# Nanobody variants against a Pseudonocardiaceae anti-sigma factor antagonist

The target is an anti-sigma factor antagonist from Pseudonocardiaceae: MTAADVVVHAQGSTIEIRLSGEIDLSNSDAVREKIFASISNHLVAVTLDLSEVSYIDSAGLRVLFALTERLRLLQTKCTMIAPPGSPTRRVLEMTGMNSVAELKP

The starting nanobody, numbered sequentially rather than by an antibody scheme: EVQLVESGGGLVQPGGSLTLSCAASGFTVSDYLIAWYRQAPGKKRELVAFIDVDGFTNYMDSVKGRFTISRDNAKNSVYLQMNSLRAEDTAVYYCAALDLSRNRLSWGQGTLVTVSS

Modelled complex:
């Protein structure tokens, strides 16, 4: 199973979720479960830090789009951190993630 | 050789419908994320919709509820059903295959959709 870490830091009504490693079909359900366990209806903002993600495929991408839809329904701001020029940043831009989340360096 | 050929574009009145086709050769369409992009005159090419290897679909907000992307594996093709067309949908529509593992795109030549009364 491909290795990935999910680390959550909560502060009041905001949280930061840091993903690291590789996300693919072998681990995407586990990654989704960890992320969604941290989402509650009182949050005003979620920041998803992808700066340490080295690989993401369509299974991982589906987790990210599911997160944006959940946060949209909760009226919670979604920010994703991905370094300019990184493979992860390019995947997010190619798939239109910038239309449903704020992408930051 | 990987090739994508778009077809189905044309002139249509506002409120009308068109179906765009993207026929793939040189690869199996279900092995890739297939996307439709569009480019209006003087504007940047923008993502419209995609379908991934597992059949998950996503749409830009302005087309949600009006456009439907689908895949026919037997015909090795992807389709974009466009309903309730508006003048702002006028663009050249491009099909693309996204190789996420290699961070590469393969493009078709485009098909023109004009929405005008």
């Amino acid at each position: 199973m491909t290795a990935a870490d999910v680390v959550v830091h909560a502060q009041g009504s905001t949280i930061e979720i840091r993903l690291s490693g590789e996300i693919d079909l072998s681990n995407s359900d586990a990654v989704r479960e960890k992320i969604f366990a941290s989402i509650s209806n009182h949050l005003v903002a979620v920041t998803l830090d992808l700066s340490e993600v080295s690989y993401i495929d369509s299974a991982g991408l589906r987790v990210l789009f599911a997160l944006t839809e959940r946060l949209r329904l909760l009226q919670t701001k979604c920010t994703m951190i991905a370094p300019p020029g990184s493979p992860t940043r390019r995947v997010l831009e190619m798939t239109g993630m910038n239309s449903v989340a704020e992408l930051k360096p | 050789e990987v090739q994508l050929v778009e077809s189905g574009g044309g002139l249509v009145q506002p409120g009308g419908s068109l179906t765009l086709s993207c026929a793939a050769s040189g690869f199996t369409v279900s092995d890739y994320l297939i996307a439709w992009y569009r480019q209006a005159p003087g504007k940047k090419r923008e993502l419209v919709a995609f379908i991934d290897v597992d059949g998950f679909t996503n749409y830009m907000d302005s087309v949600k509820g009006r456009f439907t992307i689908s895949r026919d594996n037997a015909k090795n093709s992807v389709y974009l059903q466009m309903n309730s067309l508006r003048a702002e949908d006028t663009a050249v529509y491009y099909c693309a295959a996204l190789d996420l593992s290699r961070n590469r795109l393969s493009w078709g030549q485009g098909t023109l959709v004009t929405v005008s009364s």

All structures and binding changes here come from computer predictions of the interface, and none is measured.

## Variant 1: F50->L and F56->R

It seems that F50->L and F56->R, placed together in the starting design (our initial reference), are very unfavorable to predicted binding. In the reference, both CDR2 rings rest against the target's F65, and F56 also lies along the target's R62. The variant cannot be placed reliably, so its contacts are unknown. Losing aromatic surface and bringing a positive charge near R62 could both hurt, but their effects cannot be separated here.

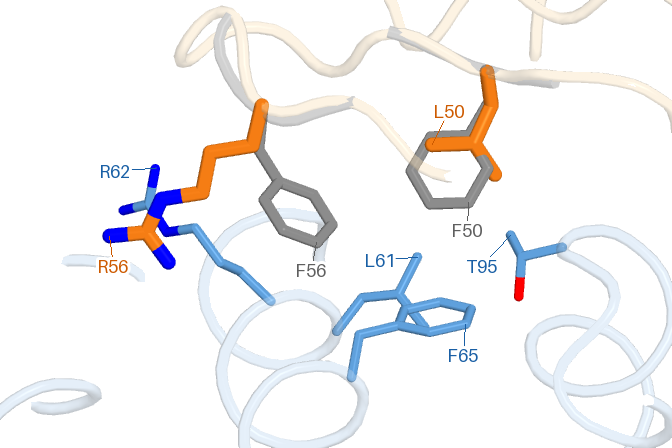
F50->L and F56->R laid onto the earlier pose near target L61, R62, F65 and T95, with old side chains gray, new ones orange and target residues blue. Throughout, dashed lines are the polar contacts of just the one model drawn; the text goes by what most predictions agree on, which may be fewer bonds.

## Variant 2: D52->E

The binder bearing D52->E is predicted to stick to the target far worse than the reference. D52, in CDR2, only grazes the target's S58 and R62, and the glutamate version yields no trustworthy complex. Since the charge is unchanged, the extra length may be the problem, though such light contacts do not explain so large a loss.

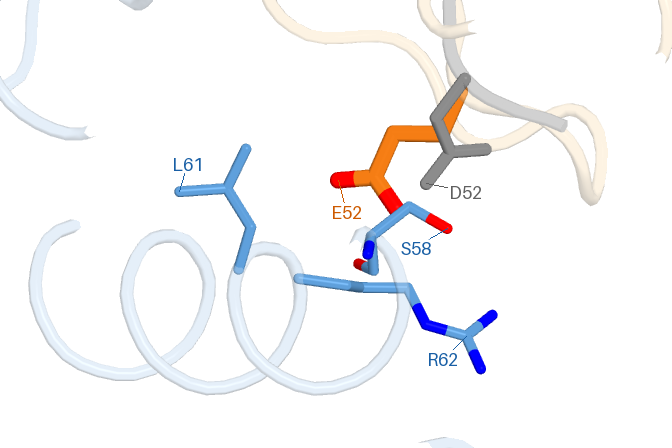
D52->E beside target S58, L61 and R62.

## Variant 3: L98->T

With L98->T, the binder is expected to bind less tightly. L98 sits in CDR3, just brushing the target's M94 and T95, and the variant's position is uncertain. Threonine is shorter and more polar, so it may cover the methionine less well or give the loop less support.

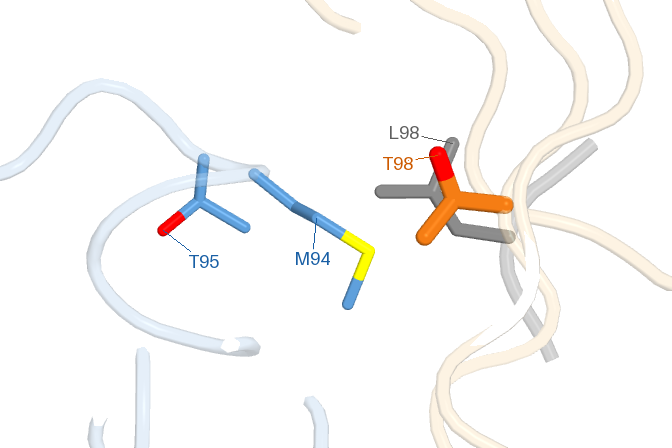
L98->T near target M94 and T95.

## Variant 4: D52->W and L98->T

Our model estimates that D52->W with L98->T greatly diminishes binding. The original residues touch the target only lightly, D52 at S58 and R62, and L98 at M94 and T95. No dependable arrangement emerges for the variant. The loss is larger than with L98->T alone, which suggests that a bulky, uncharged ring at 52 adds its own penalty.

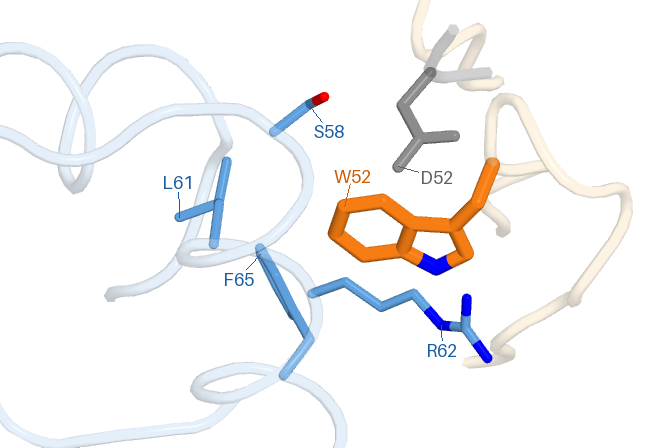
D52->W with target S58, L61, R62 and F65.

## Variant 5: L98->Q and L100->E

Quick pass on L98->Q with L100->E: the pair seems to hurt predicted binding badly. In CDR3, L98 skims the target's M94 and T95, while L100 sits against its D57, S58 and V91. The new contacts cannot be read with confidence. Plausibly, both replacements give up useful nonpolar surface, and the glutamate is repelled by D57. The starting design remains the reference.

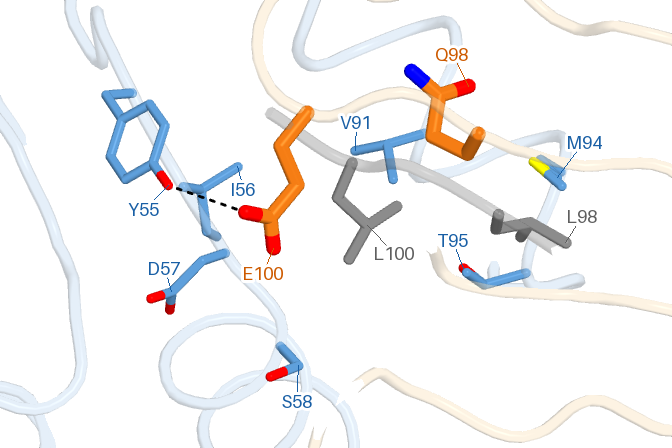
L98->Q and L100->E among target Y55, D57, S58, V91, M94 and T95.

## Variant 6: F56->W

It seems that F56->W, when placed in the reference, is strongly favorable to computed binding. Tryptophan meets the same target residues as phenylalanine, R62 and F65. The gain probably comes from covering them better, since a larger, electron-rich ring system suits both an arginine and an aromatic neighbor. This variant becomes the reference.

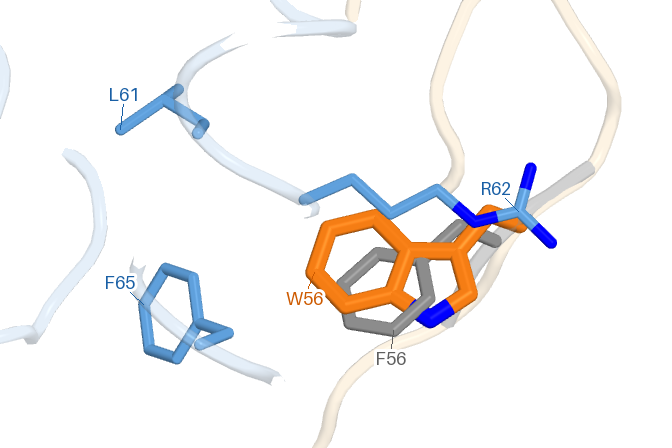
F56->W beside target L61, R62 and F65.

## Variant 7: N103->M

The binder bearing N103->M is modelled as sticking worse than the reference. N103, in CDR3, nestles against the target's P87 and R90, hydrogen bonding to R90 and to the backbone of P87. Methionine still touches both and reaches the target's V91, but those hydrogen bonds vanish, as does the contact between binder F50 and target T95. Added hydrophobic contact apparently does not repay the lost polar ones.

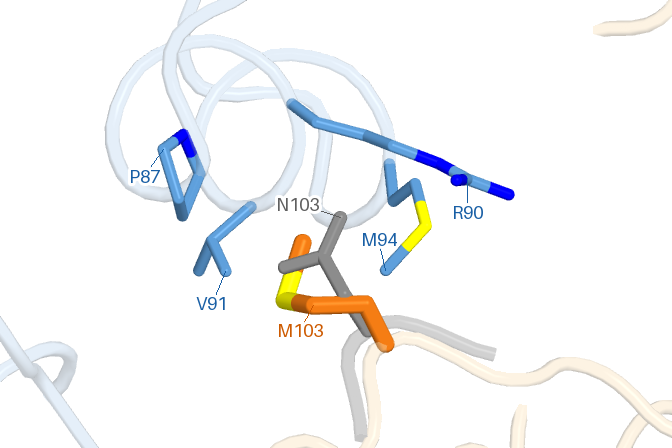
N103->M with target P87, R90, V91 and M94.

## Variant 8: F50->W and D52->E

With F50->W and D52->E, the binder appears in the prediction to hold the target less tightly. In the reference, F50 touches the target's F65 and T95, and D52 touches its S58. The variant settles in a different orientation, with W50 against the target's R70 and L73. There, E52 forms salt bridges with target R32 and R62 but lies close to the like-charged E69. The shift suggests that the two larger side chains, taken together, fit the original site poorly.

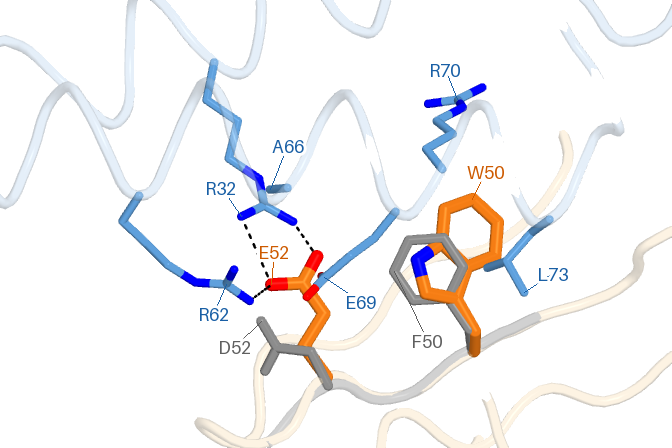
F50->W and D52->E, with the old binder laid onto the new pose, near target R32, R62, E69, R70 and L73.

## Variant 9: W56->D

Our model estimates that W56->D sharply diminishes binding. The replacement removes the ring covering the target's R62 and F65, and no convincing complex remains. Aspartate could in principle pair with the arginine, but it likely offers too little surface to stand in for tryptophan.

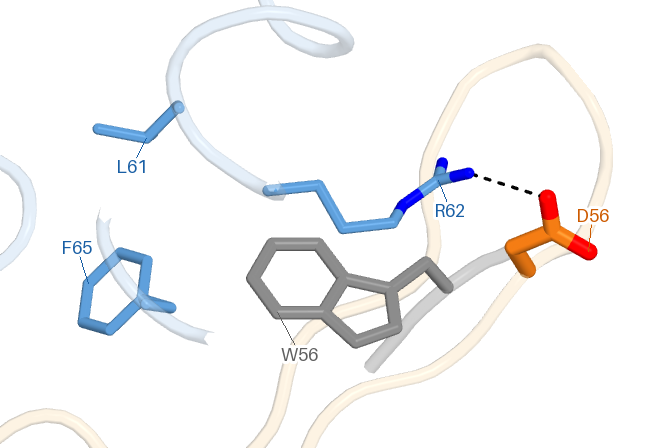
W56->D near target L61, R62 and F65.

## Variant 10: W56->F and N58->H

Quick pass on W56->F with N58->H: predicted binding seems to suffer greatly. Histidine at CDR2 position 58 touches the target's F65, just as asparagine does. F56, however, keeps only the target's R62 and lets go of F65, and binder F50 loses target T95. Given variant 6, giving up the tryptophan probably explains much of the drop, while the histidine's share is unclear.

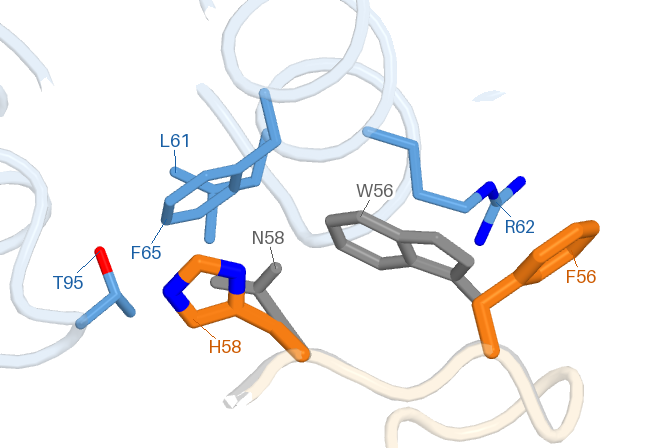
W56->F and N58->H with target L61, R62, F65 and T95.

## Variant 11: N58->R and S101->R

It seems that N58->R and S101->R, when placed in the reference, are favorable to modelled binding. R58 keeps the contact with the target's F65. In CDR3, S101 hardly reaches the target's Y55, whereas R101 lies against it. Meanwhile, the binder's framework L47 loses touch with target G96.

Arginine's long chain and flat, charged tip suit aromatic partners, so either replacement could be responsible. Both are carried into the new reference.

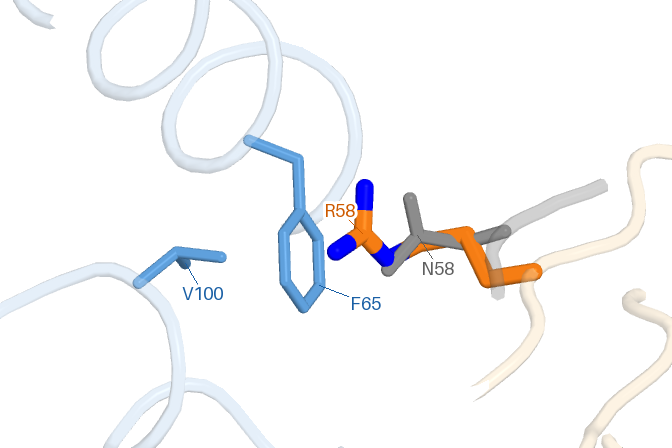
N58->R near target F65 and V100.

## Variant 12: W56->D alongside R58 and R101

The binder bearing W56->D is expected to stick worse than the updated reference. In this background the contacts can be read: D56 touches the target's R62 and forms a salt bridge with it, but no longer reaches F65. Binder N103 also gains a hydrogen bond to target R90. These polar gains apparently cannot match a broad ring spanning R62 and F65.

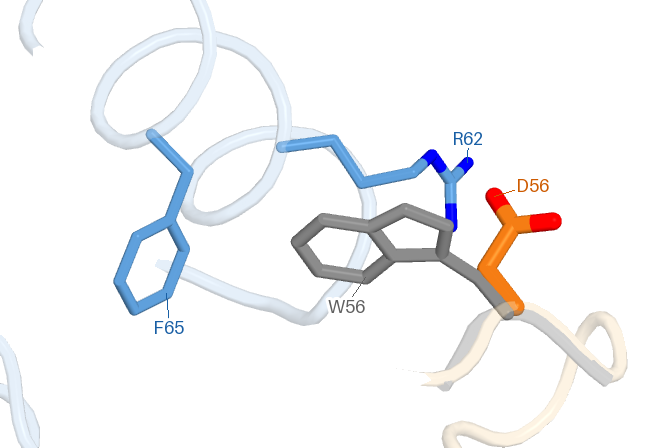
W56->D beside target R62 and F65.

## Variant 13: L100->H

With L100->H, the binder is predicted to bind about as tightly as the reference. Leucine contacts the target's D57 and V91. Histidine keeps D57, trades V91 for Y55, and hydrogen bonds to the backbone of target I56.

Elsewhere, binder L33 and Y37 come against target M94, and binder D54 gains a hydrogen bond to target S58, while binder D52 loses its salt bridge with target R62. Gains and losses seem to cancel, and the reference keeps L100.

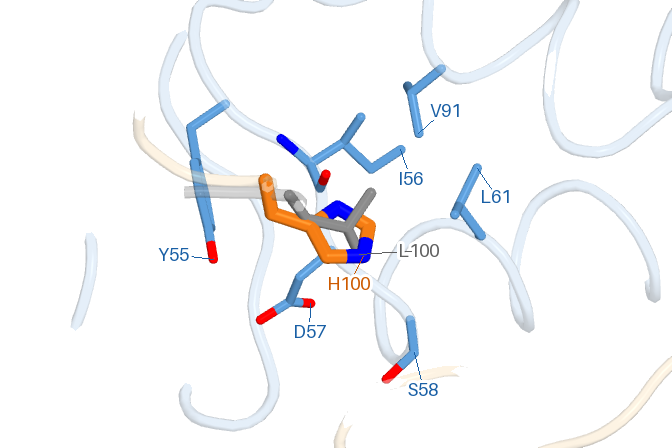
L100->H among target Y55, I56, D57, S58 and V91.

## Variant 14: D54->T

Our model estimates that D54->T diminishes binding. In the reference, this CDR2 aspartate forms a salt bridge with the target's R62. Threonine manages a hydrogen bond to the same arginine, so the missing negative charge is the likely cost.

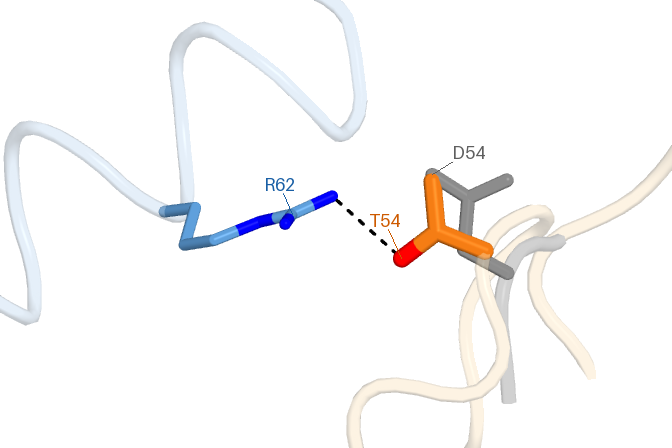
D54->T next to target R62.

## Variant 15: L105->F

Quick pass on L105->F: it seems to help predicted binding. L105, in CDR3, touches the target's M94, and phenylalanine extends that contact to R90. The binder's framework residues Y37 and W107 also close in on M94, and its N103 gains a hydrogen bond to R90. The wider ring plausibly seats this part of the binder more snugly against the target helix. This variant becomes the reference.

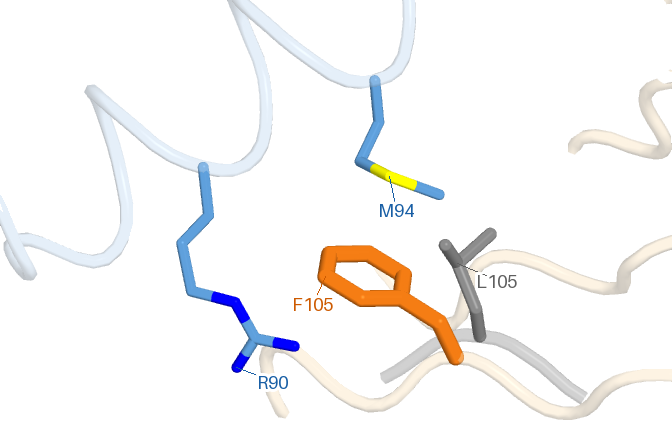
L105->F beside target R90 and M94.

## Variant 16: D52->N

It seems that D52->N, when placed in the reference, is unfavorable to computed binding. Here D52 sits against the target's S58, hydrogen bonds to it, and forms a salt bridge with R62. Asparagine stays against S58 and bonds to its backbone, but loses the salt bridge.

New contacts from binder F50 to target F65 and binder V53 to target S58 do not make up the difference, nor does a salt bridge from binder D54 to R62. As the two side chains are nearly the same size, charge probably matters here. The reference keeps D52.

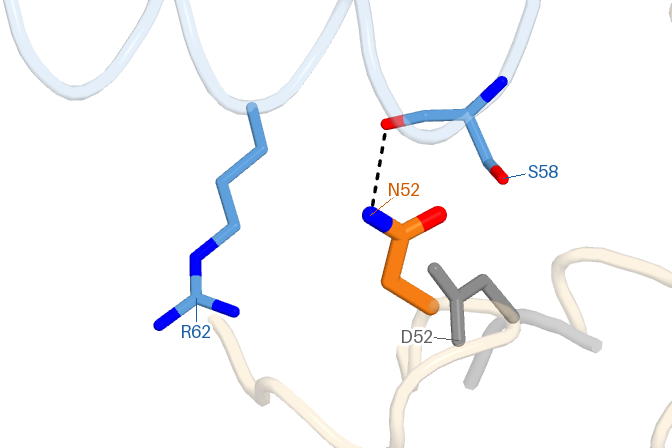
D52->N with target S58 and R62.

## The final design: F56->W, N58->R, S101->R and L105->F

The best design overall is variant 15, which carries these four replacements. It is predicted to bind far better than the start, and its interface is modelled with confidence.

Its sequence: EVQLVESGGGLVQPGGSLTLSCAASGFTVSDYLIAWYRQAPGKKRELVAFIDVDGWTRYMDSVKGRFTISRDNAKNSVYLQMNSLRAEDTAVYYCAALDLRRNRFSWGQGTLVTVSS

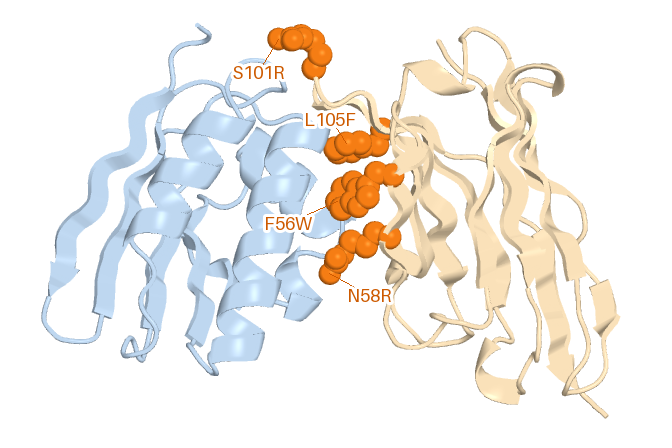
The whole final complex, with the target pale blue, the binder pale orange and side chains that differ from the start as orange spheres.

## What this target wants from a binder

Around the target's S58, R62 and F65, the predictions favor a CDR2 that combines aromatic surface with short acidic side chains. The clearest preference is tryptophan at binder position 56, ahead of both phenylalanine and aspartate. Position 52 does best with aspartate, apparently for both size and charge. Aspartate also beats threonine at 54, although its salt bridge comes and goes and is absent from the final complex. F50 looks worth keeping, but it is only ever replaced as part of a pair.

Along the target's helix from P87 to T95, the predictions favor nonpolar cover for M94, supplied by binder L98 and F105 with framework Y37 and W107. They also favor a hydrogen-bonding asparagine at 103. Binder position 100 accepts leucine or histidine. Arginines at binder positions 58 and 101, facing target F65 and Y55, are favored as a pair.

On the binder, the predictions argue against shrinking the ring at 56, enlarging or neutralizing D52, putting threonine at 54 or 98, and trading the hydrogen bonds of N103 for hydrophobic contact. An acid at 100, beside the target's D57, is also suspect, though it is seen only together with a second replacement.